# Editing an antibody Fv against a HicB family antitoxin

The target is a type II toxin-antitoxin system HicB family antitoxin from Hyphomicrobiales.

Target sequence: MRHFLAILEDAGPNHAVGVWFPDVPGCFSAGDTFDEALVNAREALASHLALLRSEGAALPSPRTIEELKRDSEVAGELKDYIVAAVDYDEAAISEAAE

Starting Fv, numbered sequentially along each chain: VH: QVQLQQSGAELVRPGTSVKISCKASGYTFTNYTMGWVKQRPGHGLEWIGDIYPGKGSTNYNEKFKGKATLTADTSSSTAYMQLSSLTSEDSAVYFCATVTTTGDYWGQGTTLTVSS VL: DIQMTQSSSSFSVSLGDRTTITCKASEDVDYDVAWFQQKPGNAPRLLISGASYLQTGVPSRFSGSGSGKDYTLSITSLQTEDVATYYCQQYDSLPWTFGGGTKLEIK

Here is the predicted structure of the unmutated complex.
């Protein structure tokens, strides 16, 4: 099982928890709670990677937390928000691309 | 293999502008932030700023705001740094650099000489 | 801005010896320290990130340590190819800042 790091942004009361992936541009999810947002993030990641594969696009590769810390685009968010590892199933991605 | 190829050395007069290029290959250019670093003897290394080509978003060291302008052309996988209102203090070697999943990669450097 | 200070600008060192290079931050940088090696005419090469994480392809005679404001790069059994200038860098807060460099020379 492999994973991408995701950032979970809490926009405060009456707002969903937003999720984005530093290494998967264009892949987003959300939820009413952190747990719901994380569950939804697994499905969003799998769907996004399957779409990229089906279009013949290069799949992104995940960076480690230490590599992301050295990226100024991401470093601030890593300090300000919750970071989670979101697993994906490579076999399911290959199957969806059929 | 990741490669960052910078444009050649420049000899210019004070008060002019110069644009240094950094052409990327061997990785997805739009996915990784490209940084720029200045090196002068006696002043060490200074981080100028960086650009995320996927969005065109930038971060600048306050010291270089108004001096440096960072851009990227995603169709050619090339990052650019324009330096304006050049003075002798801008004489340096300038590097582009990026961090990918296969490591830390730097261009070969571009020497800028500003001479009156 | 966080200042990174390398107090020694140069050392002369014998082959095979152990040497250490120090770097002091003006503020706590929480292990967000990198060490770079640079030889004349070349770009810097990342040796260590996260204060102590040795990069792939870097010889094990290099190691890093430290915490808070005080960080060190150690080279055991110095080799001829280790003659270079070494820079520390903090990436705890923007702007990223570098130390002034420490040049190693062979006696």
């Amino acid at each position: 099982m492999r994973h991408f790091l995701a950032i979970l942004e809490d926009a405060g009361p009456n707002h969903a928890v937003g999720v984005w992936f530093p290494d998967v541009p264009g892949c987003f999810s959300a939820g009413d709670t952190f747990d719901e947002a994380l569950v939804n993030a697994r499905e969003a990641l799998a769907s996004h990677l399957a779409l990229l594969r089906s279009e013949g696009a290069a799949l992104p590769s995940p960076r480690t937390i230490e590599e992301l810390k050295r990226d100024s685009e991401v470093a601030g968010e890593l300090k300000d928000y919750i970071v989670a590892a979101v697993d994906y199933d490579e076999a399911a991605i290959s199957e969806a691309a059929e | 293999q990741v490669q960052l190829q910078q444009s050649g050395a420049e000899l210019v007069r004070p008060g002019t502008s110069v644009k240094i290029s950094c052409k990327a290959s061997g990785y997805t250019f739009t996915n990784y932030t490209m940084g720029w670093v200045k090196q002068r003897p006696g002043h060490g290394l200074e981080w100028i700023g960086d650009i995320y080509p996927g969005k065109g978003s930038t971060n600048y060291n306050e010291k270089f705001k108004g001096k440096a302008t960072l851009t990227a052309d995603t169709s050619s996988s090339t990052a650019y740094m324009q330096l304006s209102s050049l003075t002798s203090e801008d004489s340096a070697v300038y590097f582009c650099a990026t961090v990918t999943t296969t490591g830390d990669y730097w261009g070969q450097g571009t020497t800028l000489t500003v001479s009156s | 801005d966080i200042q990174m200070t390398q107090s020694s600008s140069s050392f002369s060192v014998s082959l095979g010896d152990r040497t250490t290079i120090t770097c002091k931050a003006s503020e706590d940088v929480d292990y967000d320290v990198a060490w770079f090696q640079q030889k004349p005419g070349n770009a810097p090469r990342l040796l260590i990130s996260g204060a102590s994480y040795l990069q792939t392809g870097v010889p094990s005679r290099f190691s890093g340590s430290g915490s808070g404001k005080d960080y060190t790069l150690s080279i055991t059994s110095l080799q001829t190819e280790d003659v270079a200038t070494y820079y520390c860098q903090q990436y705890d807060s923007l702007p990223w800042t570098f130390g002034g460099g420490t040049k190693l020379e062979i006696k």

All structures here are predicted, and the binding outcomes are computed from them rather than measured.

## Design 1: heavy K55N

Heavy K55, in CDR-H2, forms a salt bridge with target E73. Versus the running best, here the starting Fv, the K55N variant is probably a much weaker binder. The model cannot place it reliably on the target. Asparagine is shorter and uncharged, so the starting pose may depend on lysine's reach and charge.

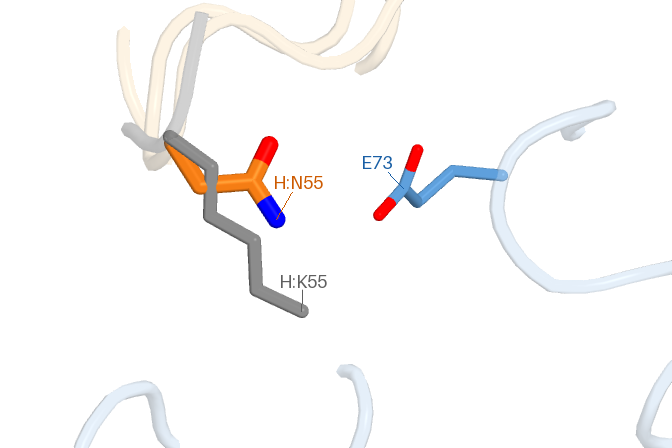
Heavy K55N laid onto the earlier pose near target E73, with the old side chain gray, the new one orange and the target blue. The close-ups each come from a single predicted structure, whose polar contacts are dashed; the text counts only contacts that most of the models share.

## Design 2: heavy T33V + D50P

Heavy T33 (CDR-H1) hydrogen-bonds to target D71, and heavy D50 (CDR-H2) to target S72. Predicted affinity falls far below the running best, and the pose becomes uncertain. Neither new side chain can hydrogen-bond, and proline may also strain the backbone, but the two effects cannot be separated.

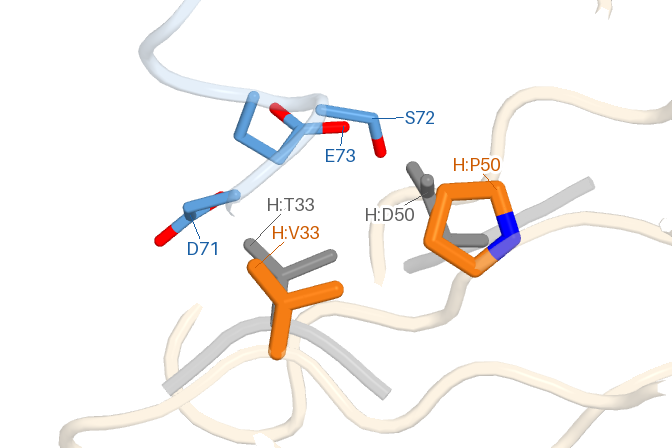
Heavy T33V + D50P with target D71, S72 and E73.

## Design 3: heavy K55S + V99D + light Y53F

Heavy K55 pairs with target E73, heavy V99 (CDR-H3) rests against target E67, and light Y53 (CDR-L2) against target E66. The binding outlook is likely negative. No dependable pose emerges. Losing the lysine is a plausible cause, given design 1, though the other edits may contribute.

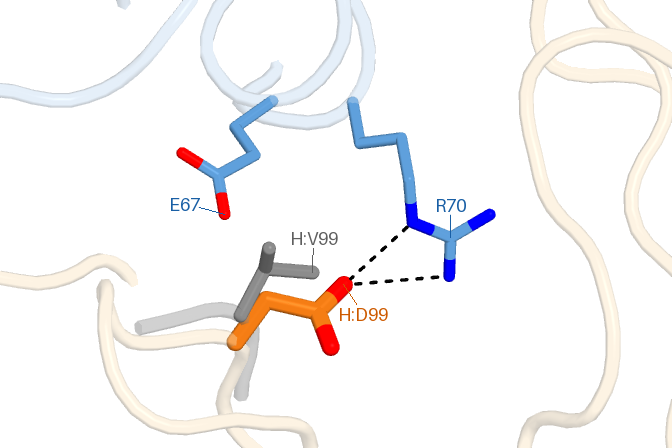
Heavy V99D with target E67 and R70.

## Design 4: heavy Y32F + T100I

Heavy Y32 (CDR-H1) lies against target R63, while heavy T100 (CDR-H3) only grazes target E67. The predicted effect on binding is roughly neutral, so the running best stands.

Heavy F32 keeps the contact, suggesting that the hydroxyl is dispensable, and heavy I100 stays peripheral. Nearby, heavy V99 gains a backbone hydrogen bond to target R63 and contact with target R70. Heavy T101 trades its packing against target R63 for a hydrogen bond to the backbone of target S61.

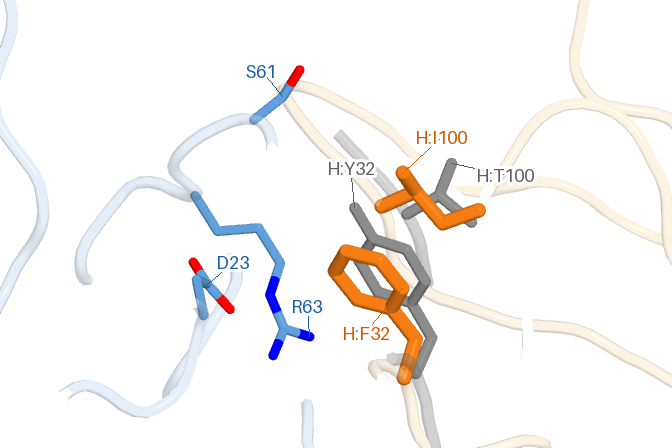
Heavy Y32F + T100I with target D23, S61 and R63.

## Design 5: light D32E

Light D32 (CDR-L1) forms a salt bridge with target K69 but sits near the like-charged target E66. With D32E, the binder is expected to bind about as tightly. The longer acid pairs with target K79 instead, apparently an even exchange, and the edit is not kept.

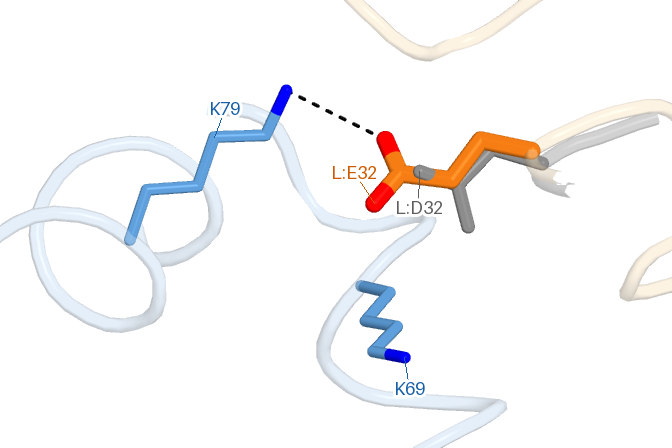
Light D32E with target K69 and K79.

## Design 6: heavy Y52F + K55S + light Y53F

Heavy Y52 (CDR-H2) and K55 both engage target E73, by packing and charge respectively, and light Y53 touches target E66. Carrying these edits, the binder forms a predicted interaction far weaker than that of the running best. Its placement is unresolved. This is another loss without heavy K55, although two tyrosine hydroxyls disappear as well.

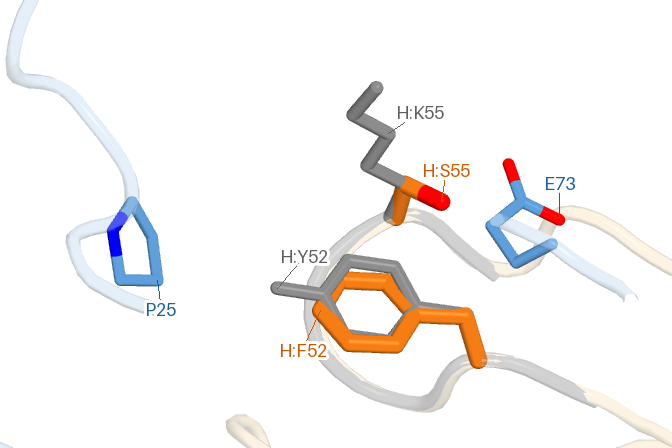
Heavy Y52F + K55S with target P25 and E73.

## Design 7: light Y91M

Light Y91 (CDR-L3) sits against target K69 and R70. Versus the running best, the Y91M variant is probably much the weaker binder. The model finds no trustworthy pose. Tyrosine's flat ring may fit these long, basic side chains in a way flexible methionine cannot.

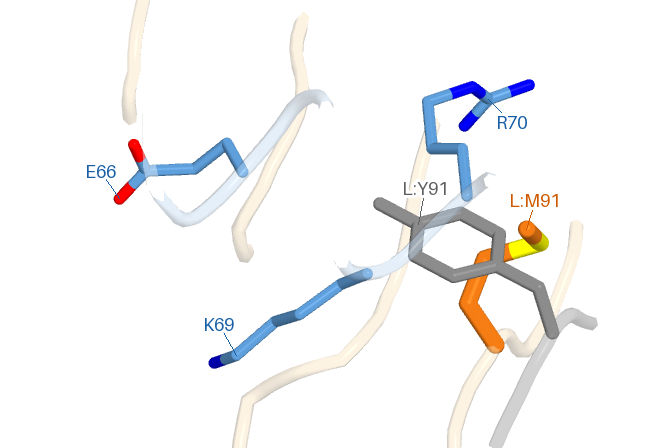
Light Y91M with target E66, K69 and R70.

## Design 8: heavy T33R + D50A

Heavy T33 and D50 supply hydrogen bonds to target D71 and S72. Predicted affinity is sharply diminished versus the running best, with no reliable placement. Arginine could complement target D71 in charge but may be too bulky, while alanine has no polar group for target S72. Either could be responsible.

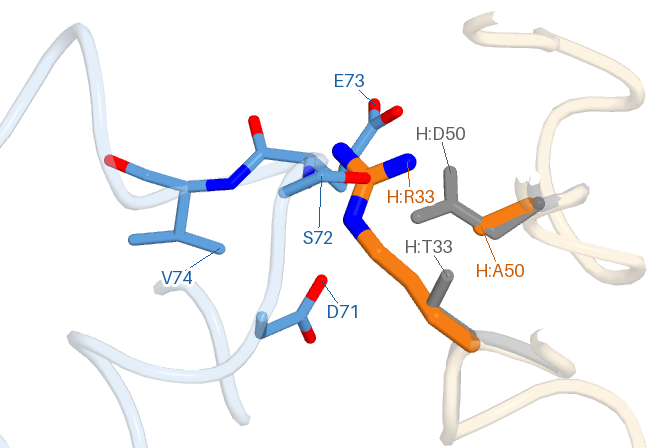
Heavy T33R + D50A laid onto the earlier pose beside target D71, S72, E73 and V74.

## Design 9: heavy D50E + Y52F + D104N

Heavy D50 bonds to target S72, heavy Y52 leans on target E73, and heavy D104 (CDR-H3) forms a salt bridge with target R70. The binding outlook is likely strongly negative, and the pose is uncertain. Though each edit looks conservative, together they lengthen an acid, remove a hydroxyl and neutralize the partner of target R70. None can be singled out.

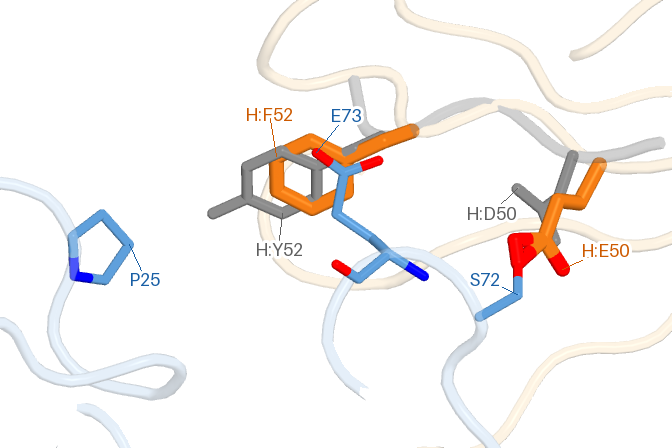
Heavy D50E + Y52F with target P25, S72 and E73.

## Design 10: heavy D104L

Here the aspartate paired with target R70 changes alone. Judged against the running best, the predicted effect on binding is a reduction. The model cannot settle on a pose. Leucine offers the arginine neither charge nor hydrogen bonding, which probably explains the loss.

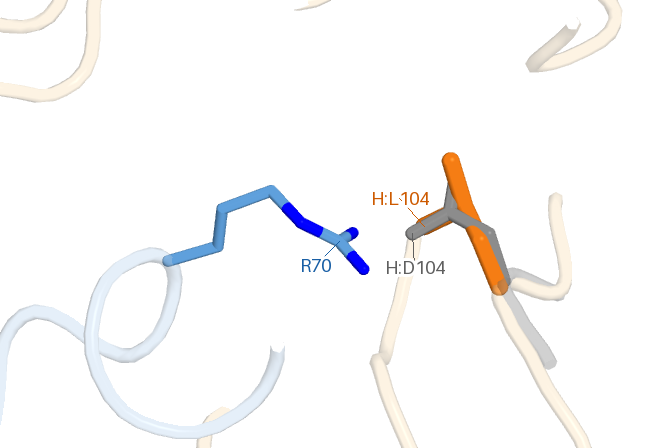
Heavy D104L with target R70.

## Design 11: heavy Y52H + T101L + light Y91W

Heavy Y52 contacts target E73, heavy T101 (CDR-H3) contacts target S61 and R63, and light Y91 contacts target K69 and R70. With these edits, the binder is expected to bind far less tightly. No clear pose results. Tryptophan may crowd a site already sensitive in design 7, but the heavy edits could also matter.

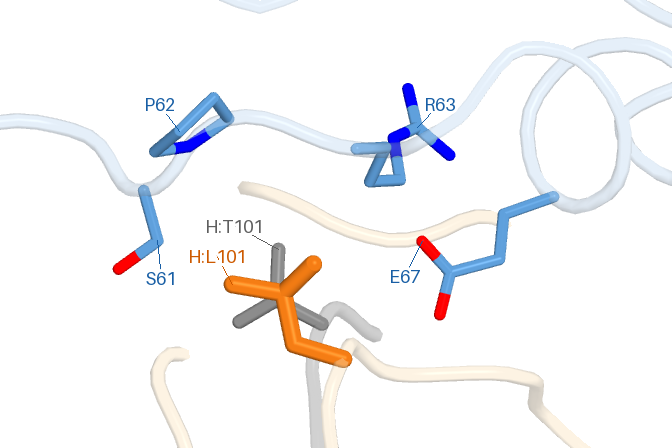
Heavy T101L with target S61, P62, R63 and E67.

## Design 12: heavy D104G

This edit removes the side chain that pairs with target R70. Carrying D104G, the binder forms a modelled interaction weaker than that of the running best. Heavy G104 makes no consistent contact with the target. Bulky leucine and tiny glycine both lose ground, pointing to the missing acid rather than size.

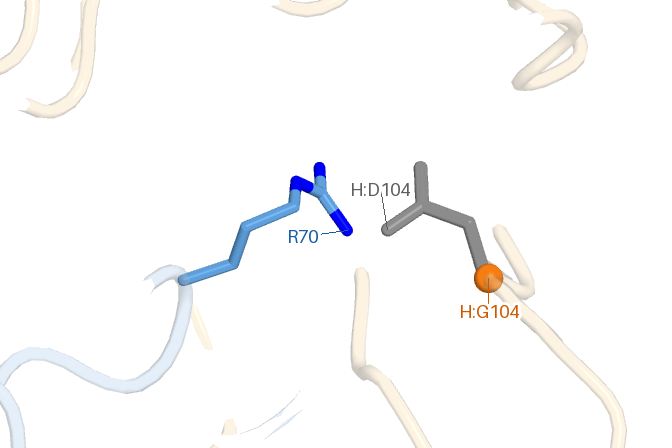
Heavy D104G with target R70.

## Design 13: heavy Y52H + light D92Y

Heavy Y52 rests on target E73. Light D92 (CDR-L3) holds target K79 through a salt bridge and a backbone hydrogen bond. Versus the running best, this variant is probably the stronger binder, and both edits carry forward.

Heavy H52 still lies against target E73. Light Y92 keeps the backbone bond and replaces the salt bridge with packing, while heavy V99 gains a backbone hydrogen bond to target R63. A ring along the lysine's hydrocarbon stem may be worth more than an exposed charge pair, though the histidine could equally deserve the credit.

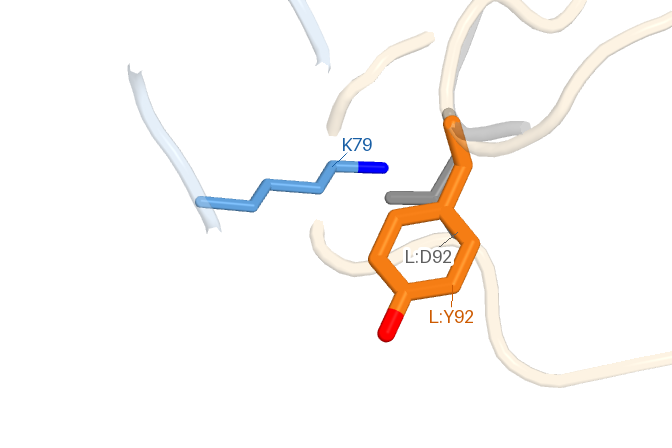
Light D92Y with target K79.

## Design 14: heavy Y32E + T101D

Heavy Y32 touches target R63, and heavy T101 now spans target S61, P62 and R63. Predicted affinity is roughly retained from the running best, and neither edit is kept. Heavy E32 only brushes target R63, while heavy D101 contacts target S61 and R63. Neither acid forms a salt bridge, so placing opposite charge nearby is apparently not enough.

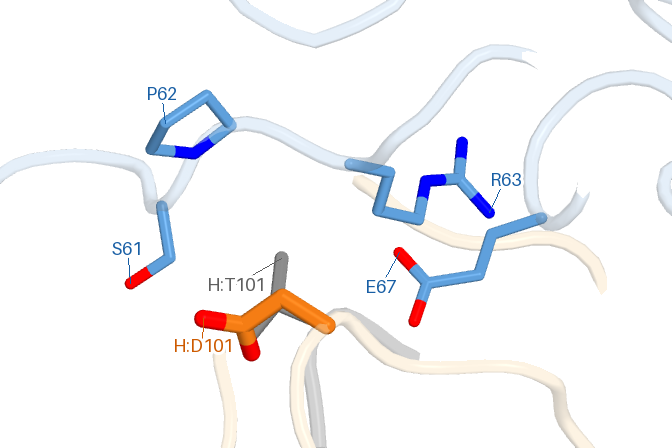
Heavy T101D with target S61, P62, R63 and E67.

## Design 15: heavy Y32W + T101I + light D32E

Heavy Y32 and T101 both meet target R63, the latter also touching target S61 and P62. Light D32 pairs with target K69. The binding outlook is likely negative.

Heavy W32 retains target R63, and light E32 bridges both target K69 and K79. However, heavy I101 touches only target S61, heavy N31 loses target P25, and heavy V99 loses its backbone bond to target R63. Since light D32E was neutral earlier, the bulkier heavy residues are the likelier cause.

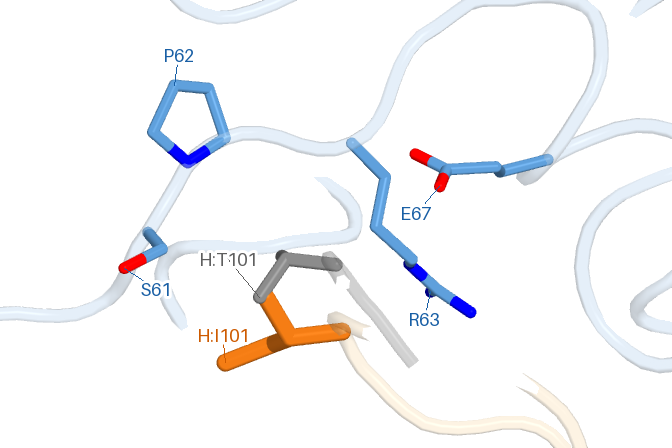
Heavy T101I with target S61, P62, R63 and E67.

## Design 16: heavy D50S + V99D + light G50S

Heavy D50 hydrogen-bonds to target S72. Heavy V99 touches target E67 and bonds through its backbone to target R63, while light G50 (CDR-L2) scarcely reaches target E66. The predicted effect on binding is an improvement, making this the running best.

Heavy S50 preserves the bond to target S72, probably helpfully shedding a negative charge near an acidic loop. Heavy D99 trades valine's contacts for a salt bridge with target R70, and light S50 hydrogen-bonds to target E66. Any of these could drive the gain. Light Y53 loses target E66 and heavy K55 loses its salt bridge, so that bridge is not essential in every setting. Heavy V99D also appeared in design 3, showing how a group's loss can hide a workable edit.

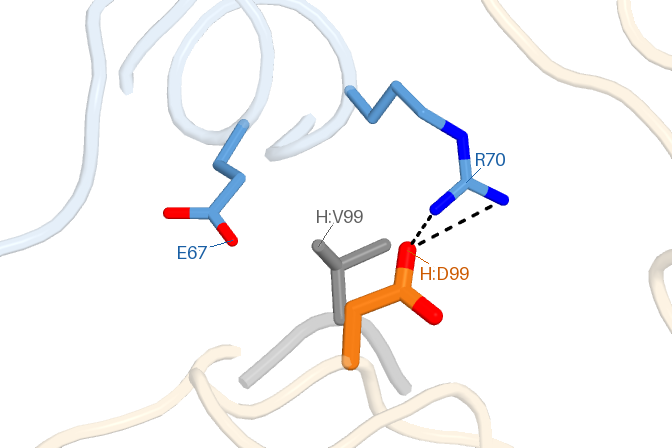
Heavy V99D with target E67 and R70.

## Design 17: heavy S57K + D99Y + T101V

Heavy S57 (CDR-H2) hydrogen-bonds to target E73, heavy D99 pairs with target R70, and heavy T101 touches target S61 and R63. With these edits, the binder is expected to bind less tightly.

Heavy K57 bonds to the backbone of target E73 and forms a salt bridge with target E77. Heavy V101 keeps threonine's contacts, and light W96 shifts from target A75 toward R70 and D71. Heavy Y99 lies against target E67 and R70 without a charge pair, a loss that may outweigh the new contacts.

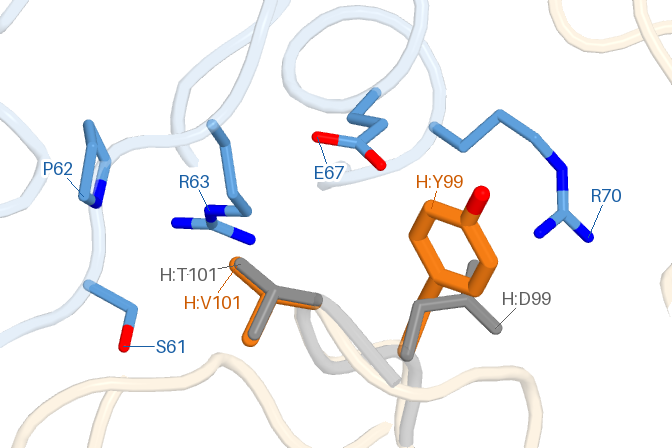
Heavy T101V + D99Y with target S61, P62, R63, E67 and R70.

## Design 18: heavy D104N

With heavy D99 paired to target R70, heavy D104 now only skims that arginine. Carrying D104N, the binder forms a predicted interaction stronger than that of the running best, and the edit is kept.

Heavy N104 remains marginal, but heavy D99 adds packing against target R70 and heavy K55 regains its salt bridge with target E73. Light L46, in the framework, loses contact with target R70. The second acid has probably become redundant, and removing it may ease repulsion with heavy D99. In designs 9, 10 and 12, that alternative partner was absent.

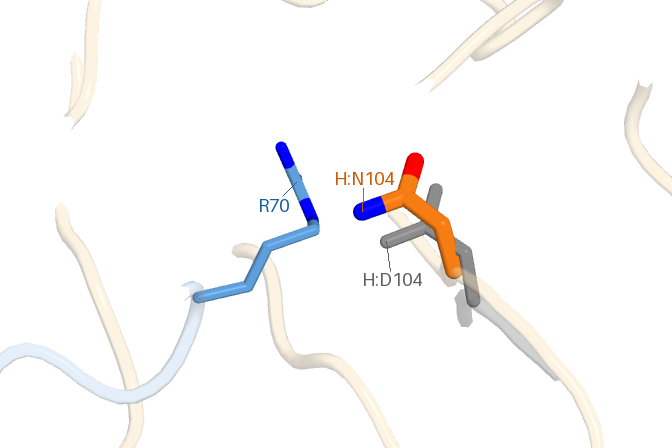
Heavy D104N with target R70.

## The best design and what the target favors

Design 18 is the overall best, carrying heavy D50S + Y52H + V99D + D104N and light G50S + D92Y. It is predicted to bind far better than the start, with a confidently modelled interface.

Final sequence: VH: QVQLQQSGAELVRPGTSVKISCKASGYTFTNYTMGWVKQRPGHGLEWIGSIHPGKGSTNYNEKFKGKATLTADTSSSTAYMQLSSLTSEDSAVYFCATDTTTGNYWGQGTTLTVSS VL: DIQMTQSSSSFSVSLGDRTTITCKASEDVDYDVAWFQQKPGNAPRLLISSASYLQTGVPSRFSGSGSGKDYTLSITSLQTEDVATYYCQQYYSLPWTFGGGTKLEIK

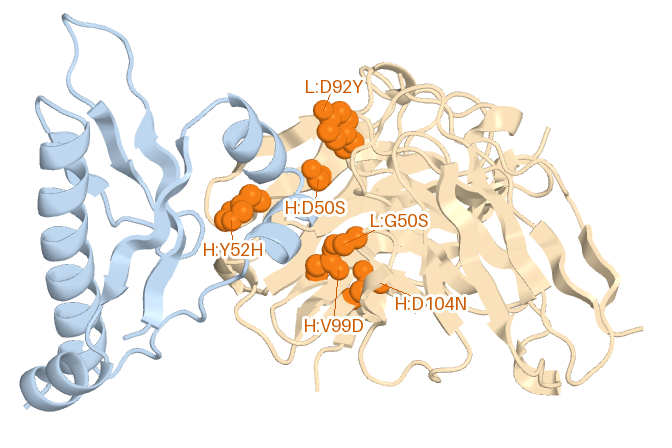
The final complex, with the target pale blue, the binder pale orange and side chains that differ from the start as orange spheres.

The predictions favor one well-placed acid for target R70: aspartate at heavy 99, with neutral asparagine at heavy 104. They also favor tyrosine at light 91, against target K69 and R70.

Along the target's D71–S72–E73 loop, they favor small hydrogen-bonding residues at heavy 33, 50 and 57, a ring such as histidine at heavy 52, and lysine at heavy 55. On the light chain, the best design offers an acid at 32 for target K69, serine at 50 for target E66, tyrosine at 92 for target K79, and tryptophan at 96 for target S72 and A75. Several of these preferences rest on grouped or untouched positions and are less certain.

Heavy 32 and 101, around target R63, tolerate some change, but added bulk there brings no predicted gain. The predictions argue against leaving target R70 without an acid, replacing heavy K55 or light Y91, or stripping the polar groups from heavy 33 and 50.